Substitutions in a minibinder against a short-chain dehydrogenase/reductase

The target is a short-chain dehydrogenase/reductase (SDR) from Pseudomonadota.

Target sequence: MAYATTKGAIQNFTMGLAQLLADKEIRANCVAPGPIWTPLIPSTMPPEAVKNFGENAPFGRAGQPRELASAYVMLASDESSYTTGATVAVTGGRPFI

Starting binder: GRLTIIVTADEDGDLYLSLTKDDEKIPFYYPRISPADLEYFPEETAEVFSDDDLDIIVEYIKSQ

Every structure and binding outcome described here is a computational prediction, not a measurement.

The first mutant combines I5→V, G13→S and I57→H. Our calculations indicate that it binds less well than the reference, the best design so far, which is here the starting binder. In the reference, binder I5 lies in the first strand against target L17, I26 and A28, while I57, in the third helix, meets target L21. Binder G13 only grazes the target. The mutant has no reliable bound structure, so the cause cannot be traced, and it is set aside.

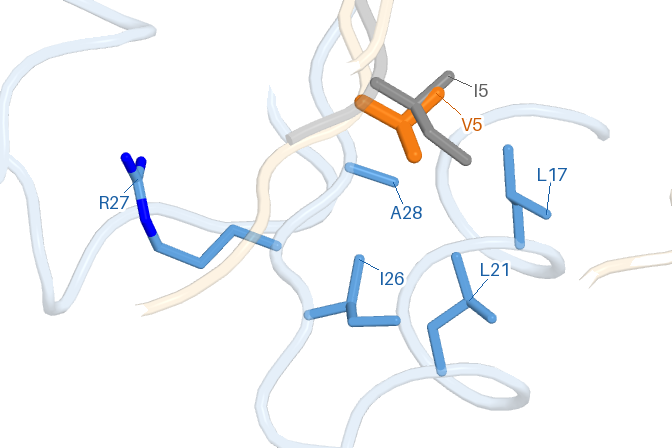
I5→V near target L17, I26 and A28, with the old side chain in gray, the new one in orange and target residues in blue. Only one of the repeated predictions is pictured each time, with dashes for its possible hydrogen bonds; the text counts only contacts that most of the models share.

A9→M, in the first strand, is expected to leave the complex about as stable as before. Alanine touches target I10 and forms a backbone hydrogen bond with target V31. The longer methionine also reaches target T6, but the bond disappears, so gain and loss may cancel. The reference keeps A9.

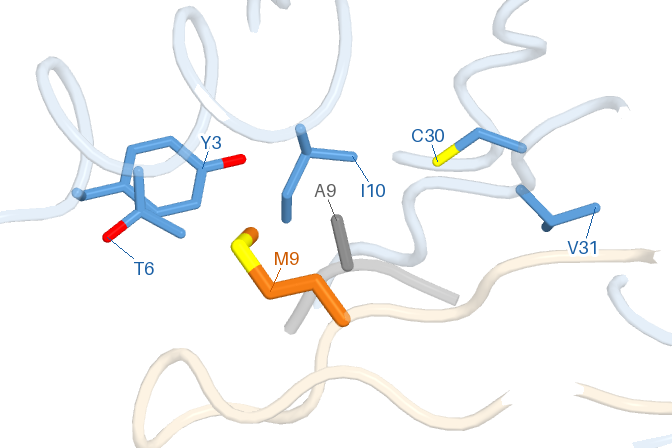
A9→M with target T6, I10 and V31.

The mutant carrying V7→L, D12→N and Y60→F is predicted to bind much like the reference. Leucine preserves the strand's backbone bonds to target N29 and V31 and adds contact with target F13 and T14. Binder loop position 12 goes from marginal contact to none that persists. In the third helix, phenylalanine keeps the tyrosine's packing but loses its hydrogen bonding to the target backbone. None of these substitutions is retained.

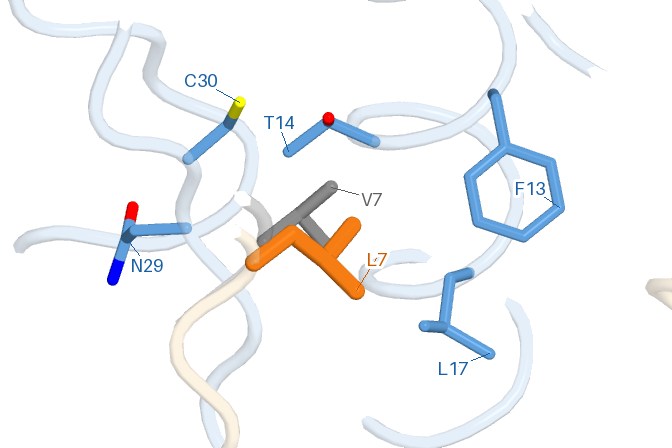
V7→L with target F13, T14 and C30.

Our calculations indicate that T4→Y, I5→Q and V7→W together disfavor complex formation. All three alter the strand that pairs with target R27, N29 and V31, and no dependable binding mode emerges. Large rings may crowd this pairing, or polar glutamine may suit the hydrophobic surroundings of I5 poorly. The reference stands.

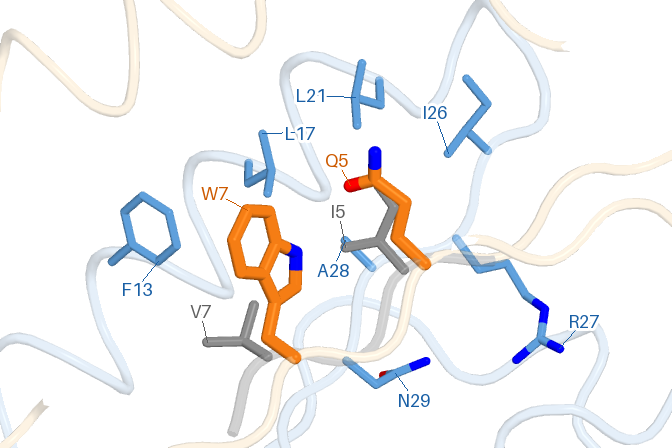
I5→Q and V7→W with target F13, L17, I26 and A28.

I57→T is expected to weaken the complex. Isoleucine rests against target L21, whereas the threonine mutant cannot be placed on the target with confidence. This helix position probably needs a sizeable nonpolar side chain, which would also fit the earlier result with histidine. I57 stays.

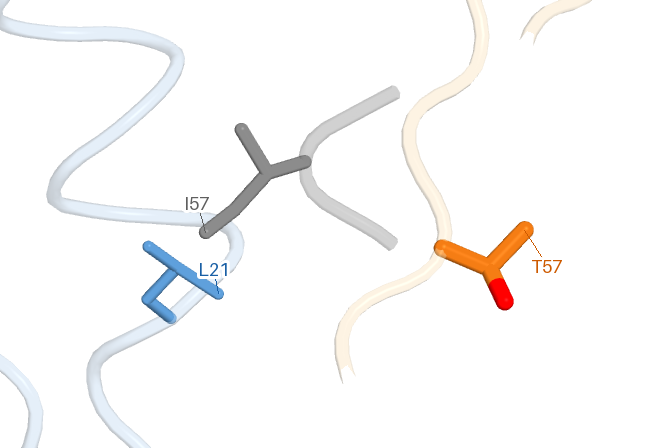
I57→T beside target L21, with the mutant overlaid on the reference's pose.

The T8→E mutant is indistinguishable from the reference in predicted binding. Threonine, in the first strand, touches target P33 and hydrogen-bonds to target Y72. Glutamate merely lies against Y72, and neighboring binder A9 loses its backbone bond to target V31. This end of the strand appears forgiving, but the substitution is not kept.

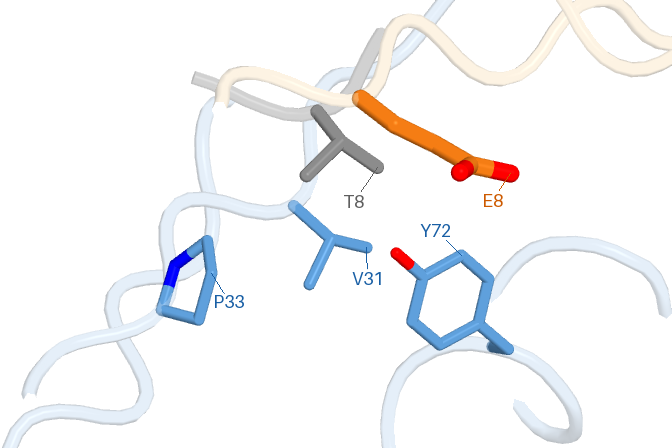
T8→E with target V31, P33 and Y72.

According to our calculations, the combination of R32→M, P35→R and I61→K disfavors binding, and it leaves the bound arrangement uncertain. Binder R32, in a loop, and P35, in the first helix, make no lasting target contact, but I61 in the third helix leans on target F13. A charge at that hydrophobic contact is a plausible cause, although the other substitutions could disturb the binder's fold. The reference is unchanged.

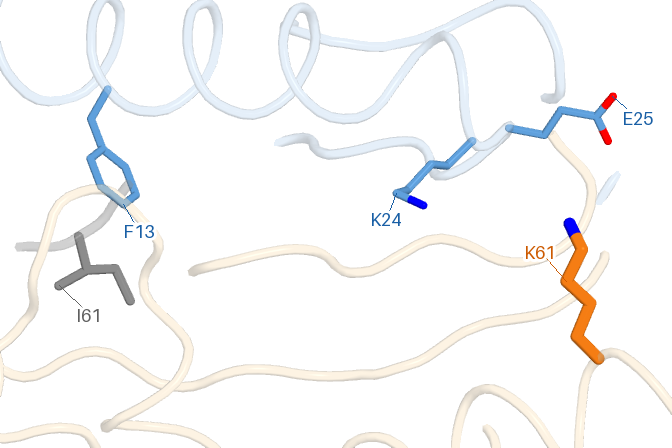
I61→K with target F13, K24 and E25, the mutant overlaid on the reference's pose.

Together, L3→R, I5→E and G13→L are expected to weaken the complex. Binder L3, in the loop before the first strand, shares target I26 with I5, so both charged replacements fall where nonpolar side chains met. Burying charge is costly, but no trustworthy structure is available to separate that effect from the added bulk at position 13. The mutant is dropped.

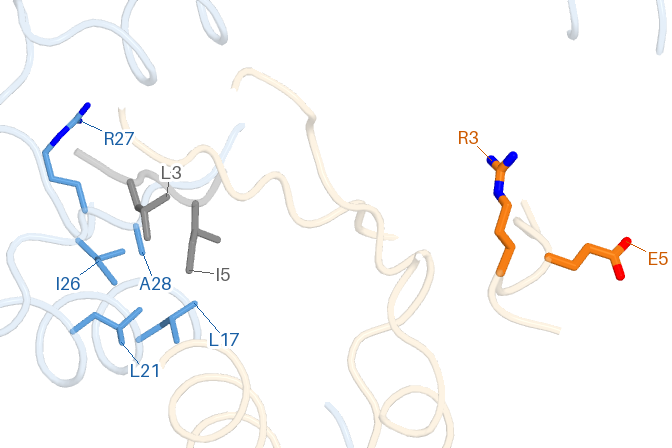
I5→E and L3→R with target L17, L21 and I26, the mutant overlaid on the reference's pose.

The mutant with I5→V alone is predicted to match the reference. Valine no longer reaches target L17 or I26, yet it keeps contact with target A28 and the backbone bonds to target R27 and N29. This substitution by itself therefore does not explain the first mutant's result. I5 remains.

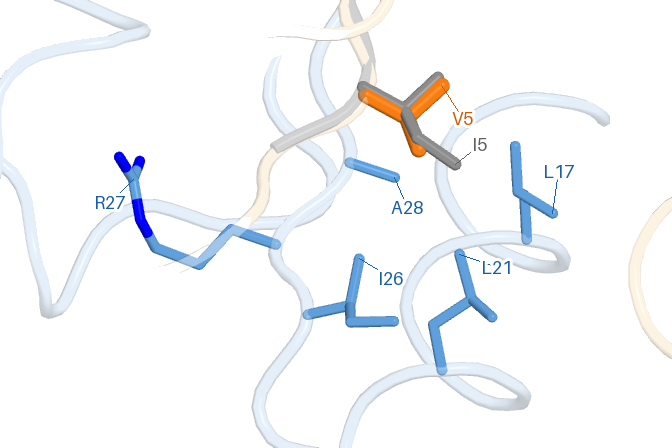
I5→V with target L17, I26, R27 and A28.

Our calculations indicate that E11→K, G13→K and Q64→L jointly disfavor complex formation, with no clear bound structure. Binder E11, in a loop, forms a salt bridge with target R94, which lysine would repel. Position 13, at the start of the second strand, gains bulk and charge near target T5 and I10, while terminal Q64 is replaced beside target F13. Any of these could matter, and none is adopted.

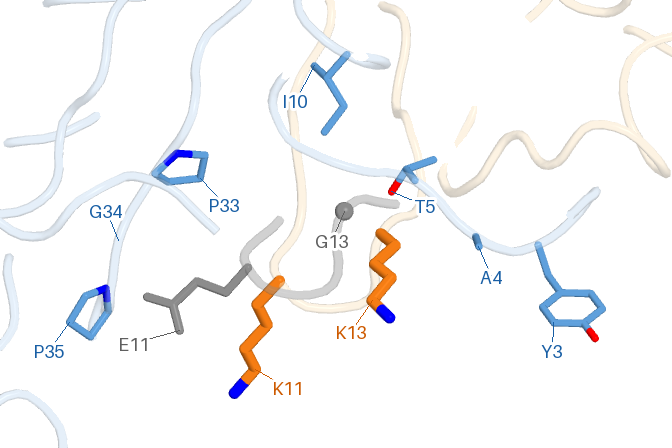
G13→K and E11→K with target T5, I10 and G34.

I5→A is expected to have no real effect on the complex. Like valine, alanine gives up target L17 and I26 while retaining the A28 contact and the backbone bonds. Strand pairing seems to matter more here than side-chain size, at least among nonpolar residues. The reference keeps isoleucine.

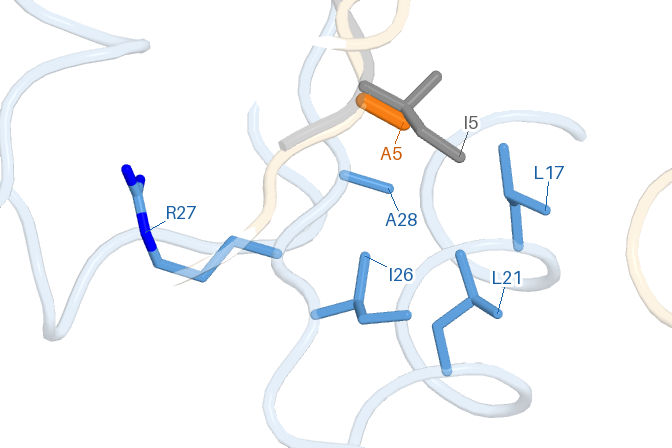
I5→A with target L17, I26, R27 and A28.

The L3→A mutant is also level with the reference in predicted binding. Leucine packs against target I26, whereas alanine only brushes target E25, I26 and R27. The leucine contact thus appears dispensable, although alanine brings no gain and is not retained.

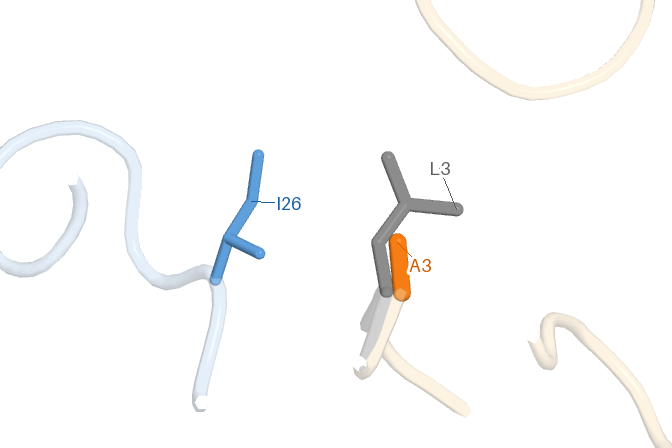
L3→A beside target I26.

In our calculations, L3→F, I6→E and L15→E together disfavor the complex. Binder I6 covers target Y72, L75 and A76, while L15, in the second strand, covers target I10 and F13. The glutamates put charge against two largely nonpolar patches, which may be why no convincing complex forms. Their effects cannot be separated from that of L3→F, and the reference stands.

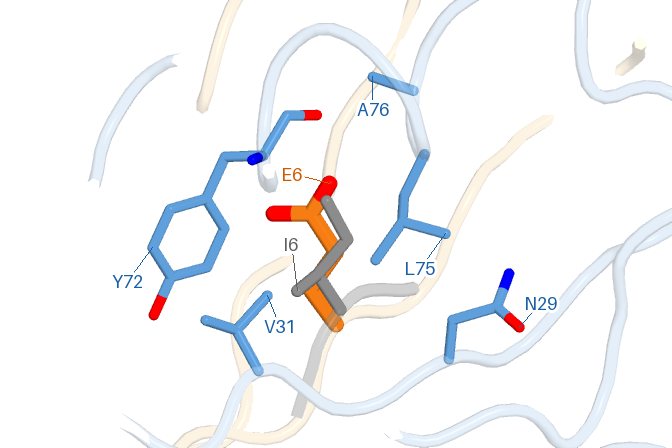
I6→E with target Y72, L75 and A76.

The combination of R2→P, A9→E and Y60→F is expected to leave binding essentially unchanged. Proline, near the binder's N-terminus, settles against target D78, which arginine only skims. Glutamate touches target T5 and I10 but lacks the backbone bond to V31, and binder E11 loses its salt bridge to target R94. F60 again keeps the ring's packing. The set is not carried forward.

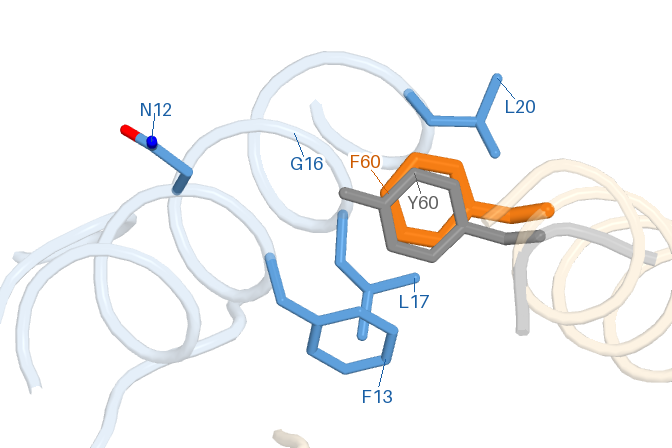
Y60→F with target F13, G16, L17 and L20.

The mutant with Y60→F alone is predicted to be a stronger binder than the reference. Both rings lie against target F13, G16, L17 and L20, but only tyrosine hydrogen-bonds to the backbone of F13 and L17. That bonding may not repay the cost of removing a hydroxyl from water, since a target helix largely satisfies its own backbone. In the two earlier mutants with F60, the accompanying substitutions presumably offset the benefit. This mutant becomes the reference.

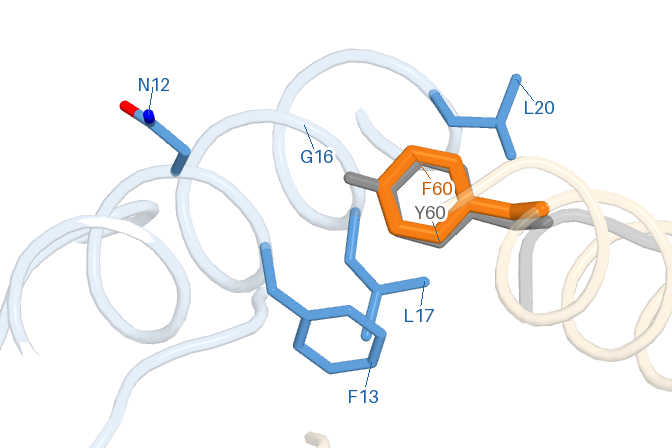
Y60→F with target F13, G16, L17 and L20.

Our calculations indicate that adding L3→P, T4→V and T20→V favors complex formation. Proline loosens the contact with target I26. V4 keeps the contact with target R27 and adds A76, which binder position 20, in the second strand, touches both before and after. Elsewhere, binder R2 gains a backbone hydrogen bond to target D78, and binder L17 now meets target F13. Two valines may suit the nonpolar A76 better than threonines do, but no substitution can be credited alone. All three enter the reference.

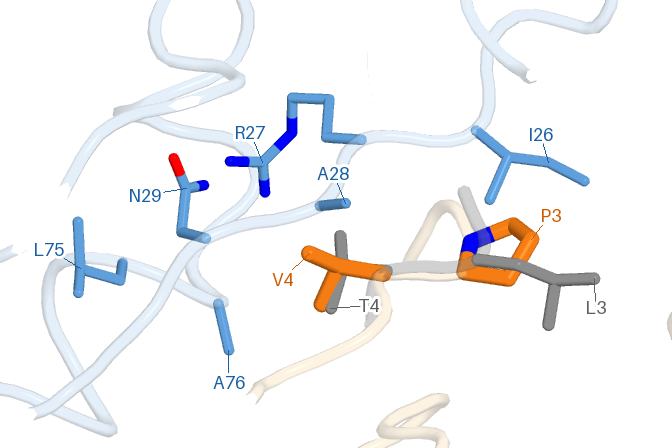
T4→V and L3→P with target I26, R27 and A76.

P3→G, V4→T and T8→S together are expected to strengthen the complex. Glycine forms a backbone hydrogen bond to target R27, which proline only skirts. The restored T4 hydrogen-bonds to target N29 and the R27 backbone, and exchanges contact with A76 for L75. S8 lets go of target P33 and Y72. Binder I6 gains target N29 and binder V7 gains target T14, but V7 loses C30 and its bond to V31, and binder R2 loses its bond to D78.

The strand's grip thus shifts toward its N-terminal end. Flexible glycine may help, since T4 shows no such bonds in the starting binder. This mutant is the new reference.

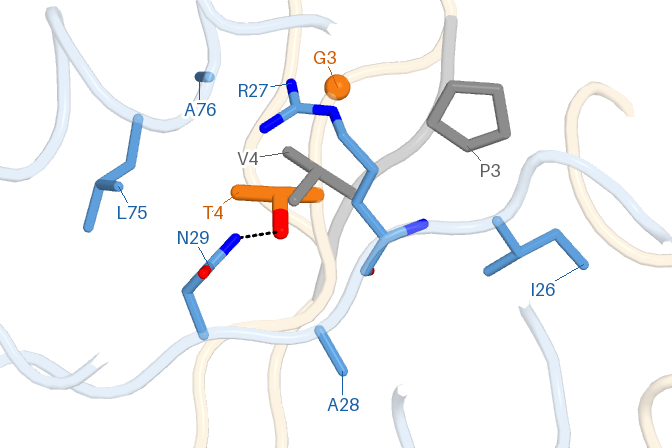
V4→T and P3→G with target R27, N29 and L75.

The mutant carrying R2→P, T4→V and V7→L is predicted to be a far weaker binder than the reference. Proline touches target E25 but loses the arginine's hydrogen bond to the backbone of target K24. Valine cannot make the threonine's side-chain bonds, and binder G3 loses its bond to target R27. Binder L17 also leaves target F13. Further along the strand, L7 regains target C30 and the V31 bond, while S8 and A9 bond to target Y72 and V31, respectively.

Those gains apparently do not make up for the losses. Each substitution appeared earlier in a neutral or improved mutant, so context probably matters. The reference is kept.

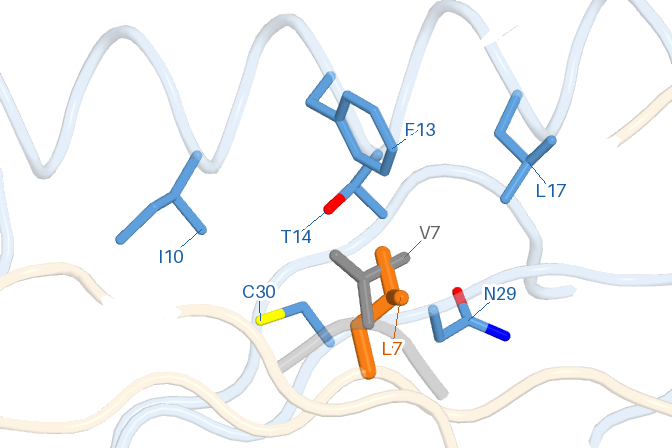
V7→L with target F13, T14 and C30.

Our calculations indicate that binder L17→H strongly disfavors complex formation. Leucine extends from the second strand onto target F13, whereas the histidine mutant yields no credible bound structure. A polar ring probably disrupts the hydrophobic cluster around F13, and perhaps the binder's own core. L17 stays.

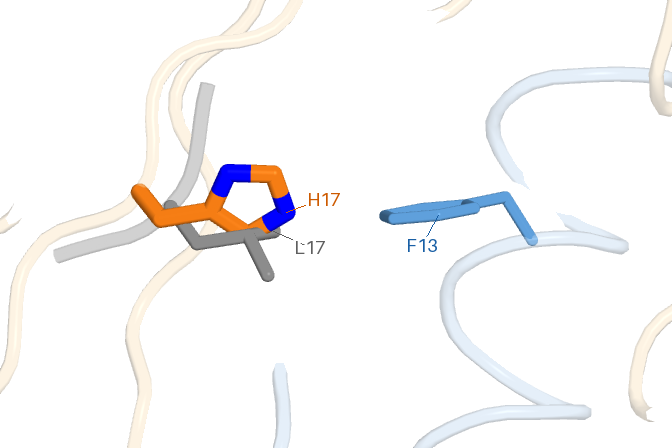
Binder L17→H beside target F13.

The best design overall differs from the start by L3→G, T8→S, T20→V and Y60→F. It is predicted to bind far better, with a confidently modelled interface.

Final binder: GRGTIIVSADEDGDLYLSLVKDDEKIPFYYPRISPADLEYFPEETAEVFSDDDLDIIVEFIKSQ

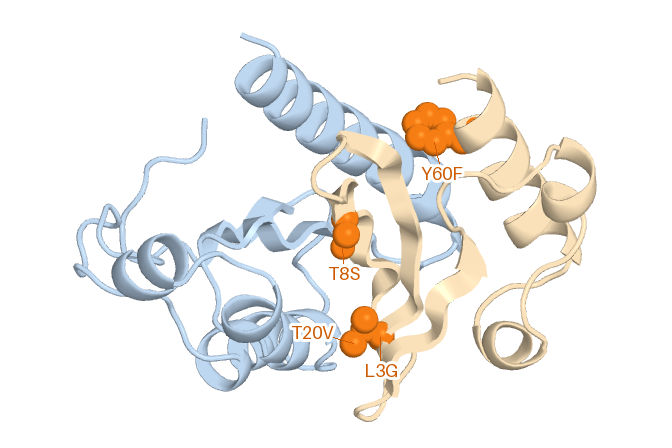
The whole final complex, with the target in pale blue, the binder in pale orange and side chains that differ from the start as orange spheres.

For this target, the predictions favor a binder strand paired with target R27 and N29. Glycine at binder position 3 and threonine at 4 work together with backbone bonds from positions 5 and 7, whereas bonds further along, to target V31 and Y72, appear optional. Position 5 accepts nonpolar side chains as small as alanine, and I6 supplies hydrophobic cover for target Y72 and L75.

They also favor nonpolar side chains against the target helix bearing F13, L17, L20 and L21. Binder V7, L15, L17, F60 and I61 gather around target F13, while I56 and I57 cover L20 and L21. Phenylalanine is preferred to tyrosine at position 60. At the edge, binder D53 forms a salt bridge with target K24, although its contribution is untested.

The clearest things to avoid are polar replacements at binder positions 17 and 57, each of which weakens predicted binding by itself. Charges at 5, 6, 15 or 61, replacement of G13, and changes that break the hydrogen bonds at positions 2 to 4 also look unfavorable, though that evidence comes only from combined substitutions.